The surface this binder covered was mostly helical: a stretch of the CRISPR-associated endoribonuclease Cas2 from Desulfurobacteriaceae, where nonpolar side chains sat among arginines, next to a loop. Every structure and binding outcome I describe was computed by a model, not measured.

Here is the target: MSLPKRVKRFVVVYDICMVDNSYSEIRSSAKRRAQIMRILYDYGVRTQLSVFEVELKGKEYFEVSKRLEEVIRKETDRVFIYPLDERSSKSIVRIGQEAEILGDLFI

And the starting design, a 76-residue minibinder: MSRREQLRRIAELRRSIREYERRIAATAAKRRRARDGGEDERARRTLVRLVMILANLEEELKWLEEDVRARARALA

Modelled complex:
């Protein structure tokens, strides 16, 4: 069975690395995280500290992917974008604390 | 958000940014004076939290200032 041709929902998982505890690394990593969050909040909600569930339609997928690539430090960071077909998206099991309230900009 | 609301939010963000910059400077000074690893680690954790808040405020300010400029260009 093939996957649907037009996947619109995605889970975005990111890992932003500090290479040491210097102030400049604290600052640089915080900036990269804030930039990722600002990009992704236009398309969805943060469900974990470094996980978003987003909807990306048509060209938005490629535009967002490009912006994320431009933000990360490729030597240390990673961003994975997992497509969800309609069945998978409706089947997500959520255990514990409720999802982040829309508009919460803090850690 | 109206233009008046945007300008008010920009002023709020600028005030908040200055406040967090002051707290960061104070915490950085505390970290430099840390006498043991426990004091250092507590100050480091505080710095990380404060800097993350600051970065989020700065990104919102950048976005909002860009939006104000884009609306001005669209009206020209």
């Amino acid at each position: 069975m093939s996957l649907p041709k037009r996947v619109k929902r995605f889970v975005v998982v990111y890992d932003i690395c500090m290479v040491d505890n210097s102030y400049s690394e604290i600052r640089s990593s915080a900036k990269r995280r804030a930039q990722i969050m600002r990009i992704l909040y236009d398309y969805g909600v943060r469900t974990q500290l470094s996980v978003f569930e987003v909807e990306l339609k048509g060209k938005e997928y490629f535009e967002v992917s490009k912006r994320l690539e431009e933000v990360i430090r490729k030597e240390t960071d990673r961003v994975f974008i997992y497509p969800l077909d309609e069945r998978s998206s409706k089947s997500i099991v959520r255990i514990g604390q409720e999802a982040e309230i829309l508009g919460d900009l803090f850690i | 958000m109206s233009r008046r609301e945007q300008l008010r939010r920009i002023a709020e963000l600028r005030r908040s940014i200055r406040e967090y910059e002051r707290r960061i400077a104070a915490t950085a000074a505390k970290r430099r004076r840390a006498r043991d690893g426990g004091e250092d680690e507590r100050a480091r954790r505080t710095l990380v939290r404060l800097v993350m808040i600051l970065a989020n405020l700065e990104e919102e300010l950048k976005w909002l200032e860009e939006d104000v400029r884009a609306r001005a260009r669209a009206l020209a």

The binder's first helix met the target's Asn21 and Tyr23. Its second helix ran along the target's helical face, from Ile26 to Arg38. Each variant was made from, and compared with, the best design so far.

We began with p.Arg31Gly and p.Lys62Gln, and predicted affinity fell sharply. The binder's Arg31 had hydrogen-bonded to the backbone of the target's Asn21, while its Lys62 only grazed Gln35. The model now found no reliable placement. Glycine gave up that bond and tends to loosen helices, making it the likelier culprit, though neither mutation was tested alone.

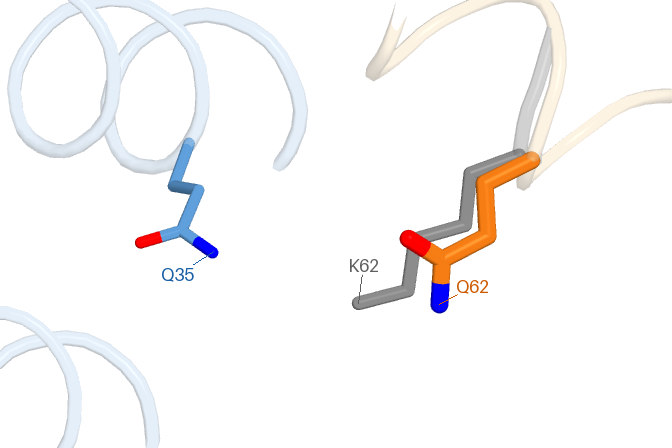
Here p.Lys62Gln is overlaid on the earlier pose near the target's Gln35, with the old side chain gray, the new one orange and target residues blue. The close-ups each come from a single predicted structure, whose polar contacts are dashed; the text counts only contacts that most of the models share.

With p.Arg44Lys and p.Trp63His, the design came out ahead in the prediction. In the binder's second helix, Lys44 rested against the target's Asn21 and His63 against Arg38, just as their predecessors had. The unchanged partners left the gain unexplained, and neither mutation could claim it alone. Both were carried forward.

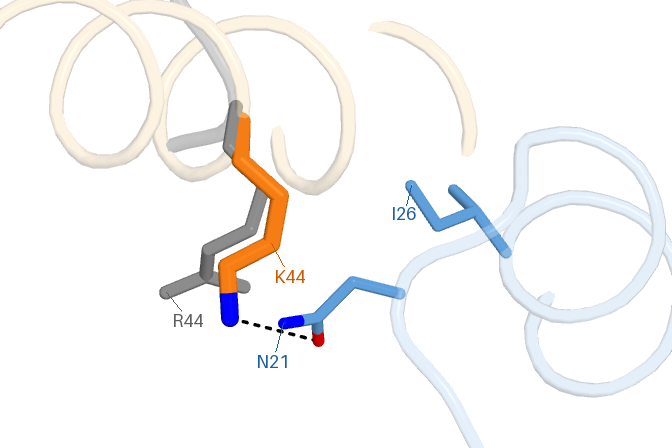
The mutation p.Arg44Lys is shown with the target's Asn21 and Ile26.

Next came p.Glu59Pro, which was far less likely to bind, by the model. The binder's Glu59 had lain against the target's Ala34 and Gln35, and without it no dependable pose emerged. Proline lacks a backbone amide hydrogen and may have distorted the helix, besides removing glutamate's contacts.

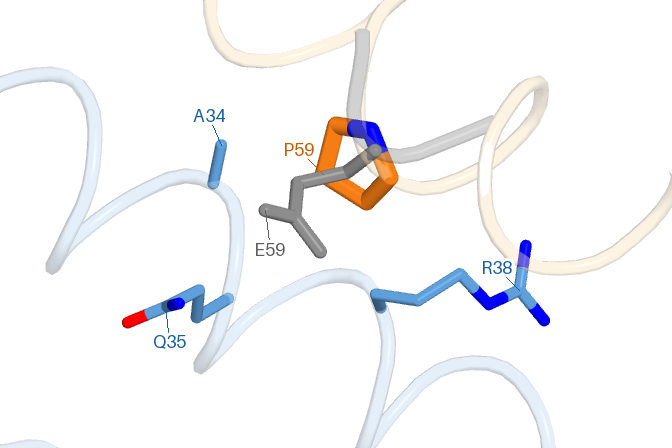
Overlaid on the earlier pose, p.Glu59Pro appears with the target's Ala34, Gln35 and Arg38.

For p.Lys44Phe with p.Val51Tyr, predicted binding was much weaker. Phe44 added the target's Ile26 to its Asn21 contact, and Tyr51 kept valine's partners, Ile26 and Arg27. But the binder's Ile24 lost Tyr23, its Arg31 lost the Asn21 hydrogen bond, and its Leu47 lost Ile26. One or both rings may have crowded these neighbors away.

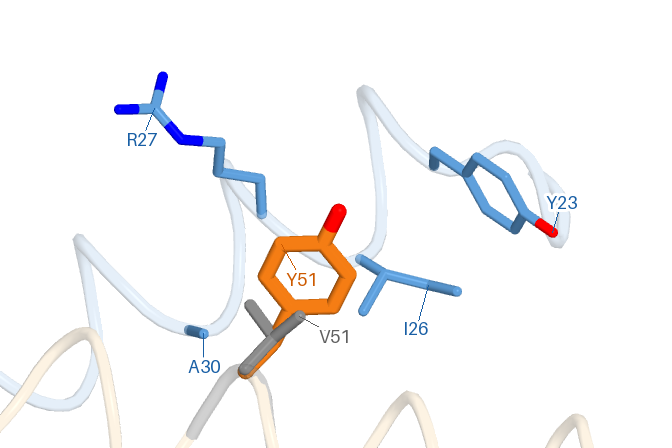
This view shows p.Val51Tyr among the target's Tyr23, Ile26, Arg27 and Ala30.

The pair p.Leu54Gly and p.His63Arg came out far behind in the prediction. The binder's Leu54 had only brushed the target's Arg27, and its His63 had leaned on Arg38. The variant had no trustworthy pose. Glycine could have softened the second helix, or arginine could have repelled Arg38.

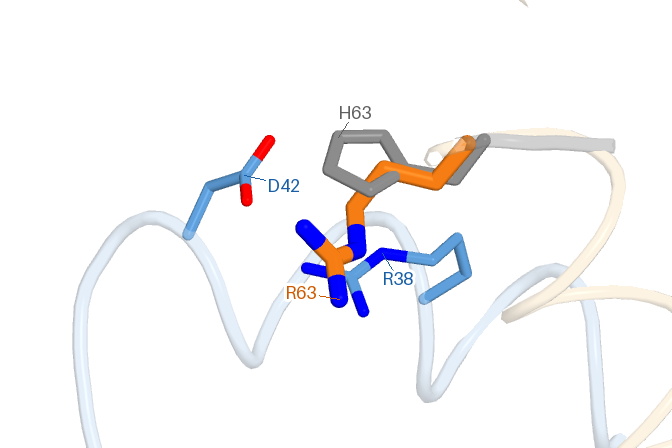
Set onto the earlier pose, p.His63Arg is drawn with the target's Arg38 and Asp42.

Then p.Glu59Leu was tried alone, and it was expected to reduce affinity greatly. Where glutamate had met the target's Ala34 and Gln35, the model could no longer settle the binder. Leucine suits helices, so this suggested that glutamate itself mattered, perhaps because an acid complemented the nearby Lys31 and Arg38 of the target.

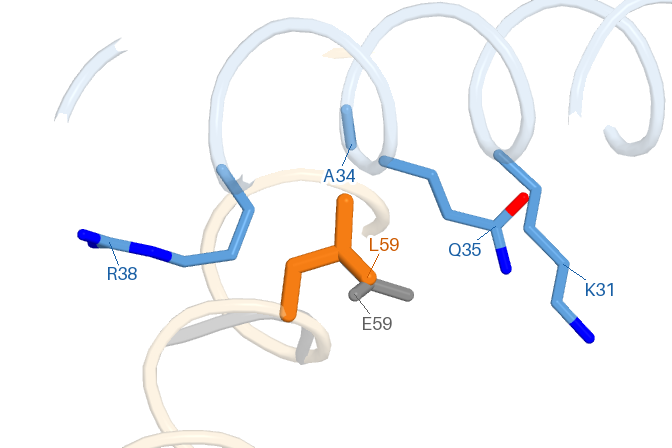
On the earlier pose, p.Glu59Leu is shown beside the target's Lys31, Ala34, Gln35 and Arg38.

With p.Glu21Arg, in the binder's first helix, predicted affinity fell steeply. Neither side chain touched the target consistently, yet the binder's Leu47 lost Ile26 and its Met52 lost Ile107. Local contacts offered no explanation, although extra positive charge might have been unwelcome near a basic surface.

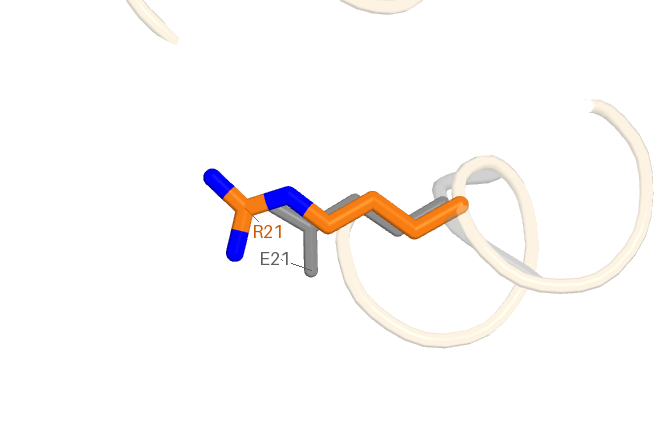
The close-up shows p.Glu21Arg, with no target residue near enough to draw.

Combining p.Arg31Tyr, p.Arg49Asp and p.Glu59His made predicted binding far weaker. The binder's Arg31 had bonded to the target's Asn21, its Arg49 had skimmed Ile107, and its Glu59 had touched Ala34 and Gln35. No convincing pose remained. Two established contacts were altered at once, so the blame could not be assigned.

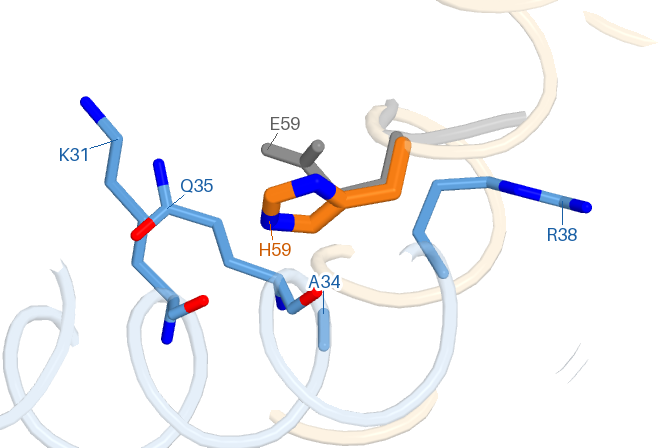
Placed on the earlier pose, p.Glu59His appears with the target's Lys31, Ala34, Gln35 and Arg38.

After p.Arg49Glu and p.His63Tyr, predicted affinity was about level. Glu49 gave up a faint touch on the target's Ile107, which the binder's Met52 also lost, while Tyr63 kept histidine's contact with Arg38. Apparently Ile107 mattered little, and several kinds of ring could lie against that arginine. Neither mutation was kept.

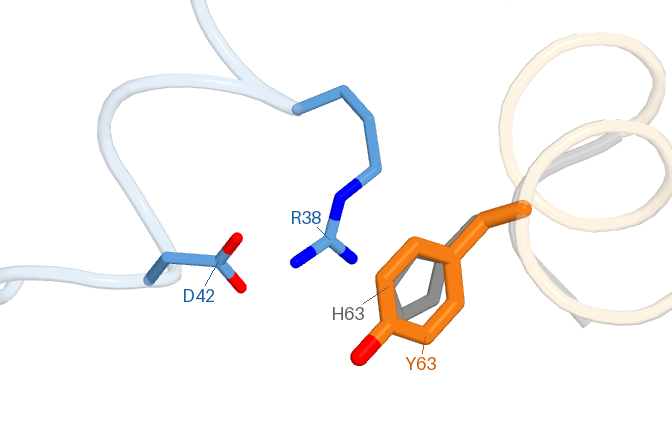
Here p.His63Tyr is seen with the target's Arg38 and Asp42.

The variant with p.Ile24Lys and p.Arg49Tyr was much less likely to bind, by the model. The binder's Ile24 had nestled against the target's Tyr23, while its Arg49 hardly reached Ile107. The binder's placement became uncertain. Trading a nonpolar contact for a charge seemed the likelier cause, but the tyrosine could not be cleared.

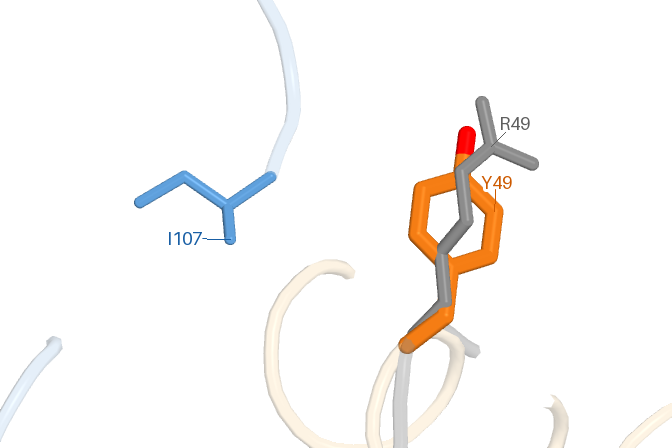
Superimposed on the earlier pose, p.Arg49Tyr is shown near the target's Ile107.

Together, p.Leu54Val and p.Glu58Lys were expected to reduce affinity substantially. The binder's Glu58 had formed a salt bridge with the target's Arg27, which its Leu54 had grazed. Now the binder sat differently, with Lys58 just reaching the target's Leu49 and Val54 making no lasting contact. Reversing the charge plausibly turned attraction into repulsion, though valine is also a poorer helix former.

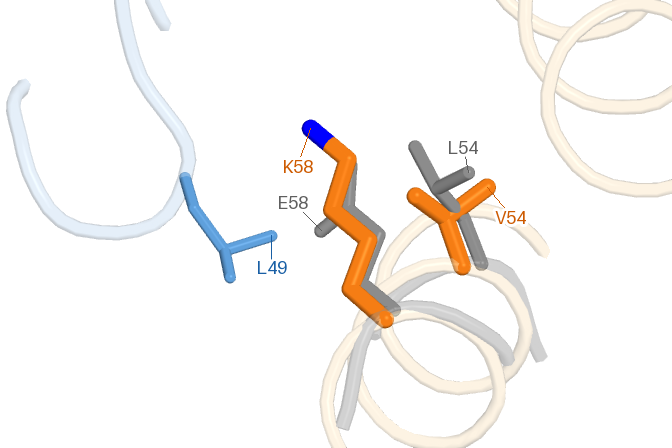
With the old binder laid onto the new pose, p.Glu58Lys and p.Leu54Val appear with the target's Leu49.

With p.Asn56Phe and p.Glu59Leu, the design came out well behind in the prediction. Asn56 had scarcely met the target's Ala34 and Met37, whereas Phe56 pressed against both and Phe106. Leu59 kept only Gln35. The binder's Val51 gained Tyr23 and its Met52 traded Ile107 for Ala30 and Ala34, but its Ala55 lost Ala30. Phenylalanine restored a pose that Leu59 alone lacked, yet apparently could not make up for the missing glutamate.

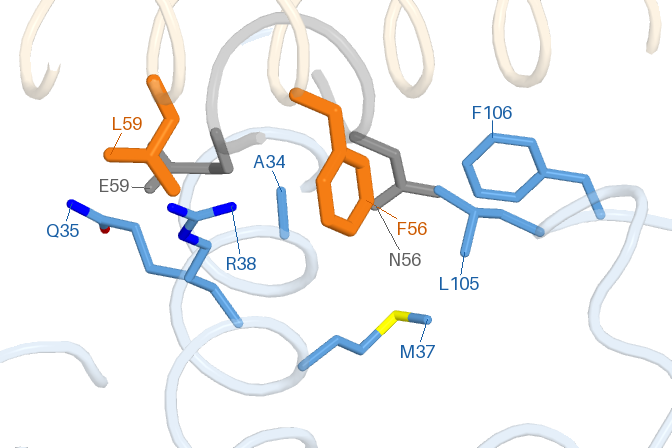
Both p.Asn56Phe and p.Glu59Leu are drawn with the target's Ala34, Gln35, Met37, Arg38, Leu105 and Phe106.

For p.Asn56Met on its own, predicted affinity rose. Methionine turned asparagine's glancing contacts into packing against the target's Ala34 and Met37, and reached Leu105. The binder's Met52 also gained Ala30 and Ala34. A flexible, nonpolar side chain probably filled this greasy patch better than a short amide. This became the best design so far.

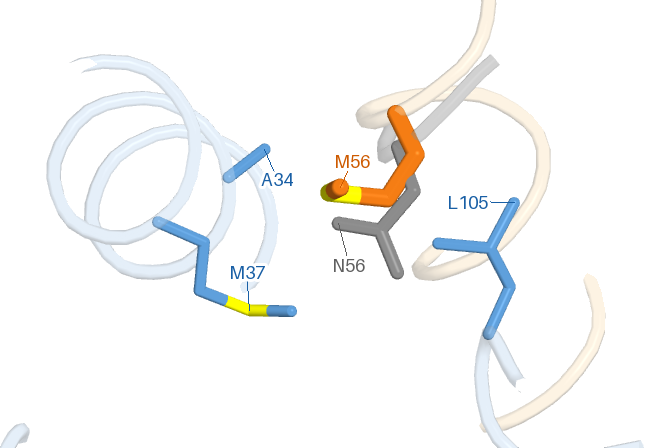
The mutation p.Asn56Met is shown against the target's Ala34, Met37 and Leu105.

Then p.Ala28Arg left predicted binding essentially unchanged. In the first helix, arginine reached the target's Tyr23, which alanine had not, while the binder's Met56 lost Leu105. An added contact brought no net benefit, and alanine stayed.

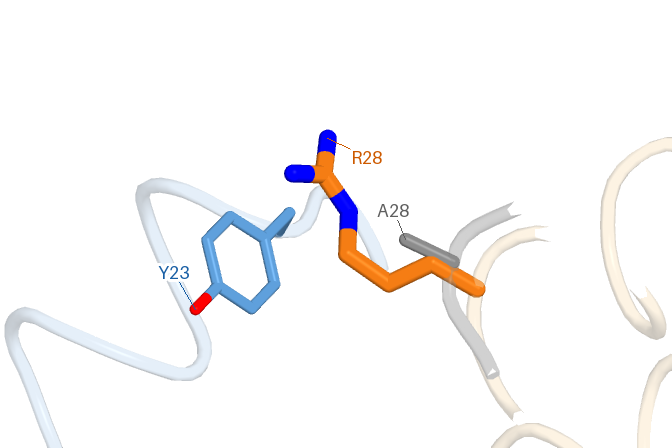
This close-up shows p.Ala28Arg beside the target's Tyr23.

The trio p.Ala11Pro, p.Ile24Val and p.Met52Asp was expected to enhance affinity. Position 11 stayed clear of the target, and Val24 held isoleucine's contact with Tyr23. Met52 had lain against the target's Ala30, Arg33 and Ala34; Asp52 kept Ala30 and formed a salt bridge with Arg33. The binder's Met56 gained Tyr41 and its Glu59 gained Arg38, while its His63 lost a hydrogen bond to Arg38. The new charge pair was an appealing explanation, but was never isolated. All three were carried forward.

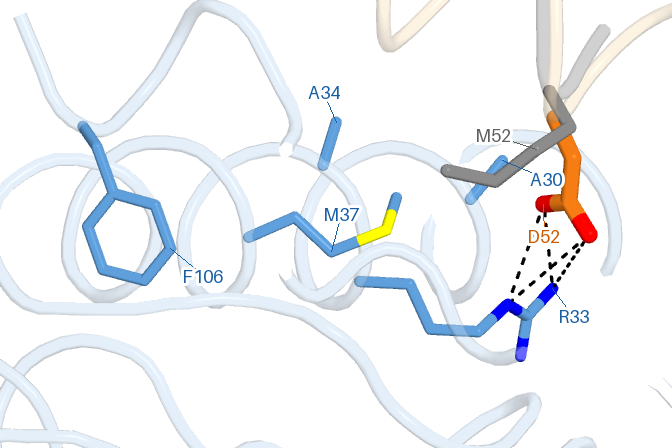
Here p.Met52Asp sits among the target's Ala30, Arg33, Ala34, Met37 and Phe106.

With p.Lys44Ser, the design drew level in the prediction. The short serine only skimmed the target's Asn21, where lysine had packed; the binder's Arg31 also stopped packing there, and its Met56 lost Tyr41. These contacts seemed dispensable, but with nothing gained, lysine remained.

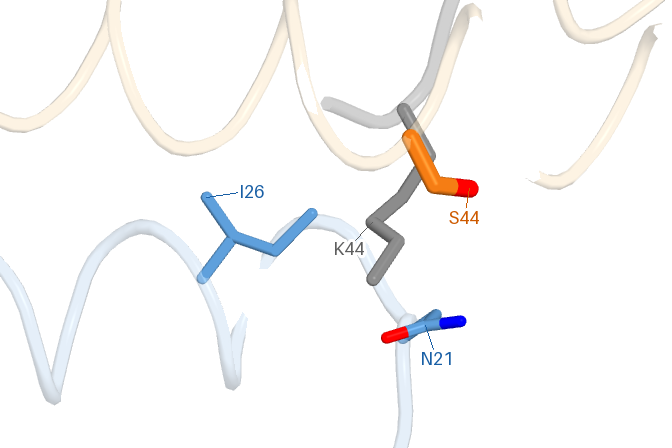
The mutation p.Lys44Ser is shown near the target's Asn21 and Ile26.

The best design overall therefore carried p.Ala11Pro, p.Ile24Val, p.Arg44Lys, p.Met52Asp, p.Asn56Met and p.Trp63His. It came out far ahead of the start in the prediction, with a confidently modelled interface.

Its sequence was: MSRREQLRRIPELRRSIREYERRVAATAAKRRRARDGGEDERAKRTLVRLVDILAMLEEELKHLEEDVRARARALA

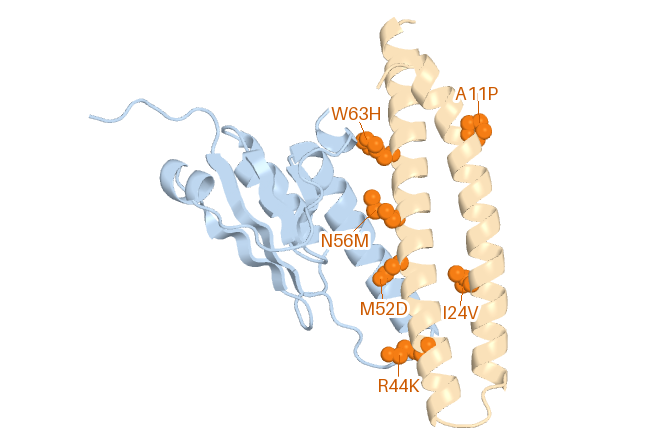
The whole final complex shows the target in pale blue and the binder in pale orange, with side chains that differ from the start as orange spheres.

So what did this target want? The predictions favored a nonpolar strip on the binder: Val24, Leu47, Val48, Val51 and Ala55 covering the target's Met18, Tyr23, Ile26 and Ala30. Methionine at binder position 56, against Ala34, Met37 and Tyr41, was the one gain traced to a single mutation.

Around that strip, they favored acids facing the target's arginines: Asp52 paired with Arg33, Glu60 with Arg38, and Glu59 lying across Ala34, Gln35 and Arg38. Glu58 also seemed worth keeping, although its early bridge to Arg27 was not among the final contacts. At the ends, the binder's Arg31 held the backbone of Asn21 and a ring at position 63 lay against Arg38, while position 44 tolerated a small polar residue.

The predictions argued most directly against replacing the binder's Glu59 or reversing the charge of its Glu21. With less certainty, since these came in combination, they discouraged glycine in the contacting helices, bulky rings at binder positions 44 and 51, and positive charges at 24, 58 and 63.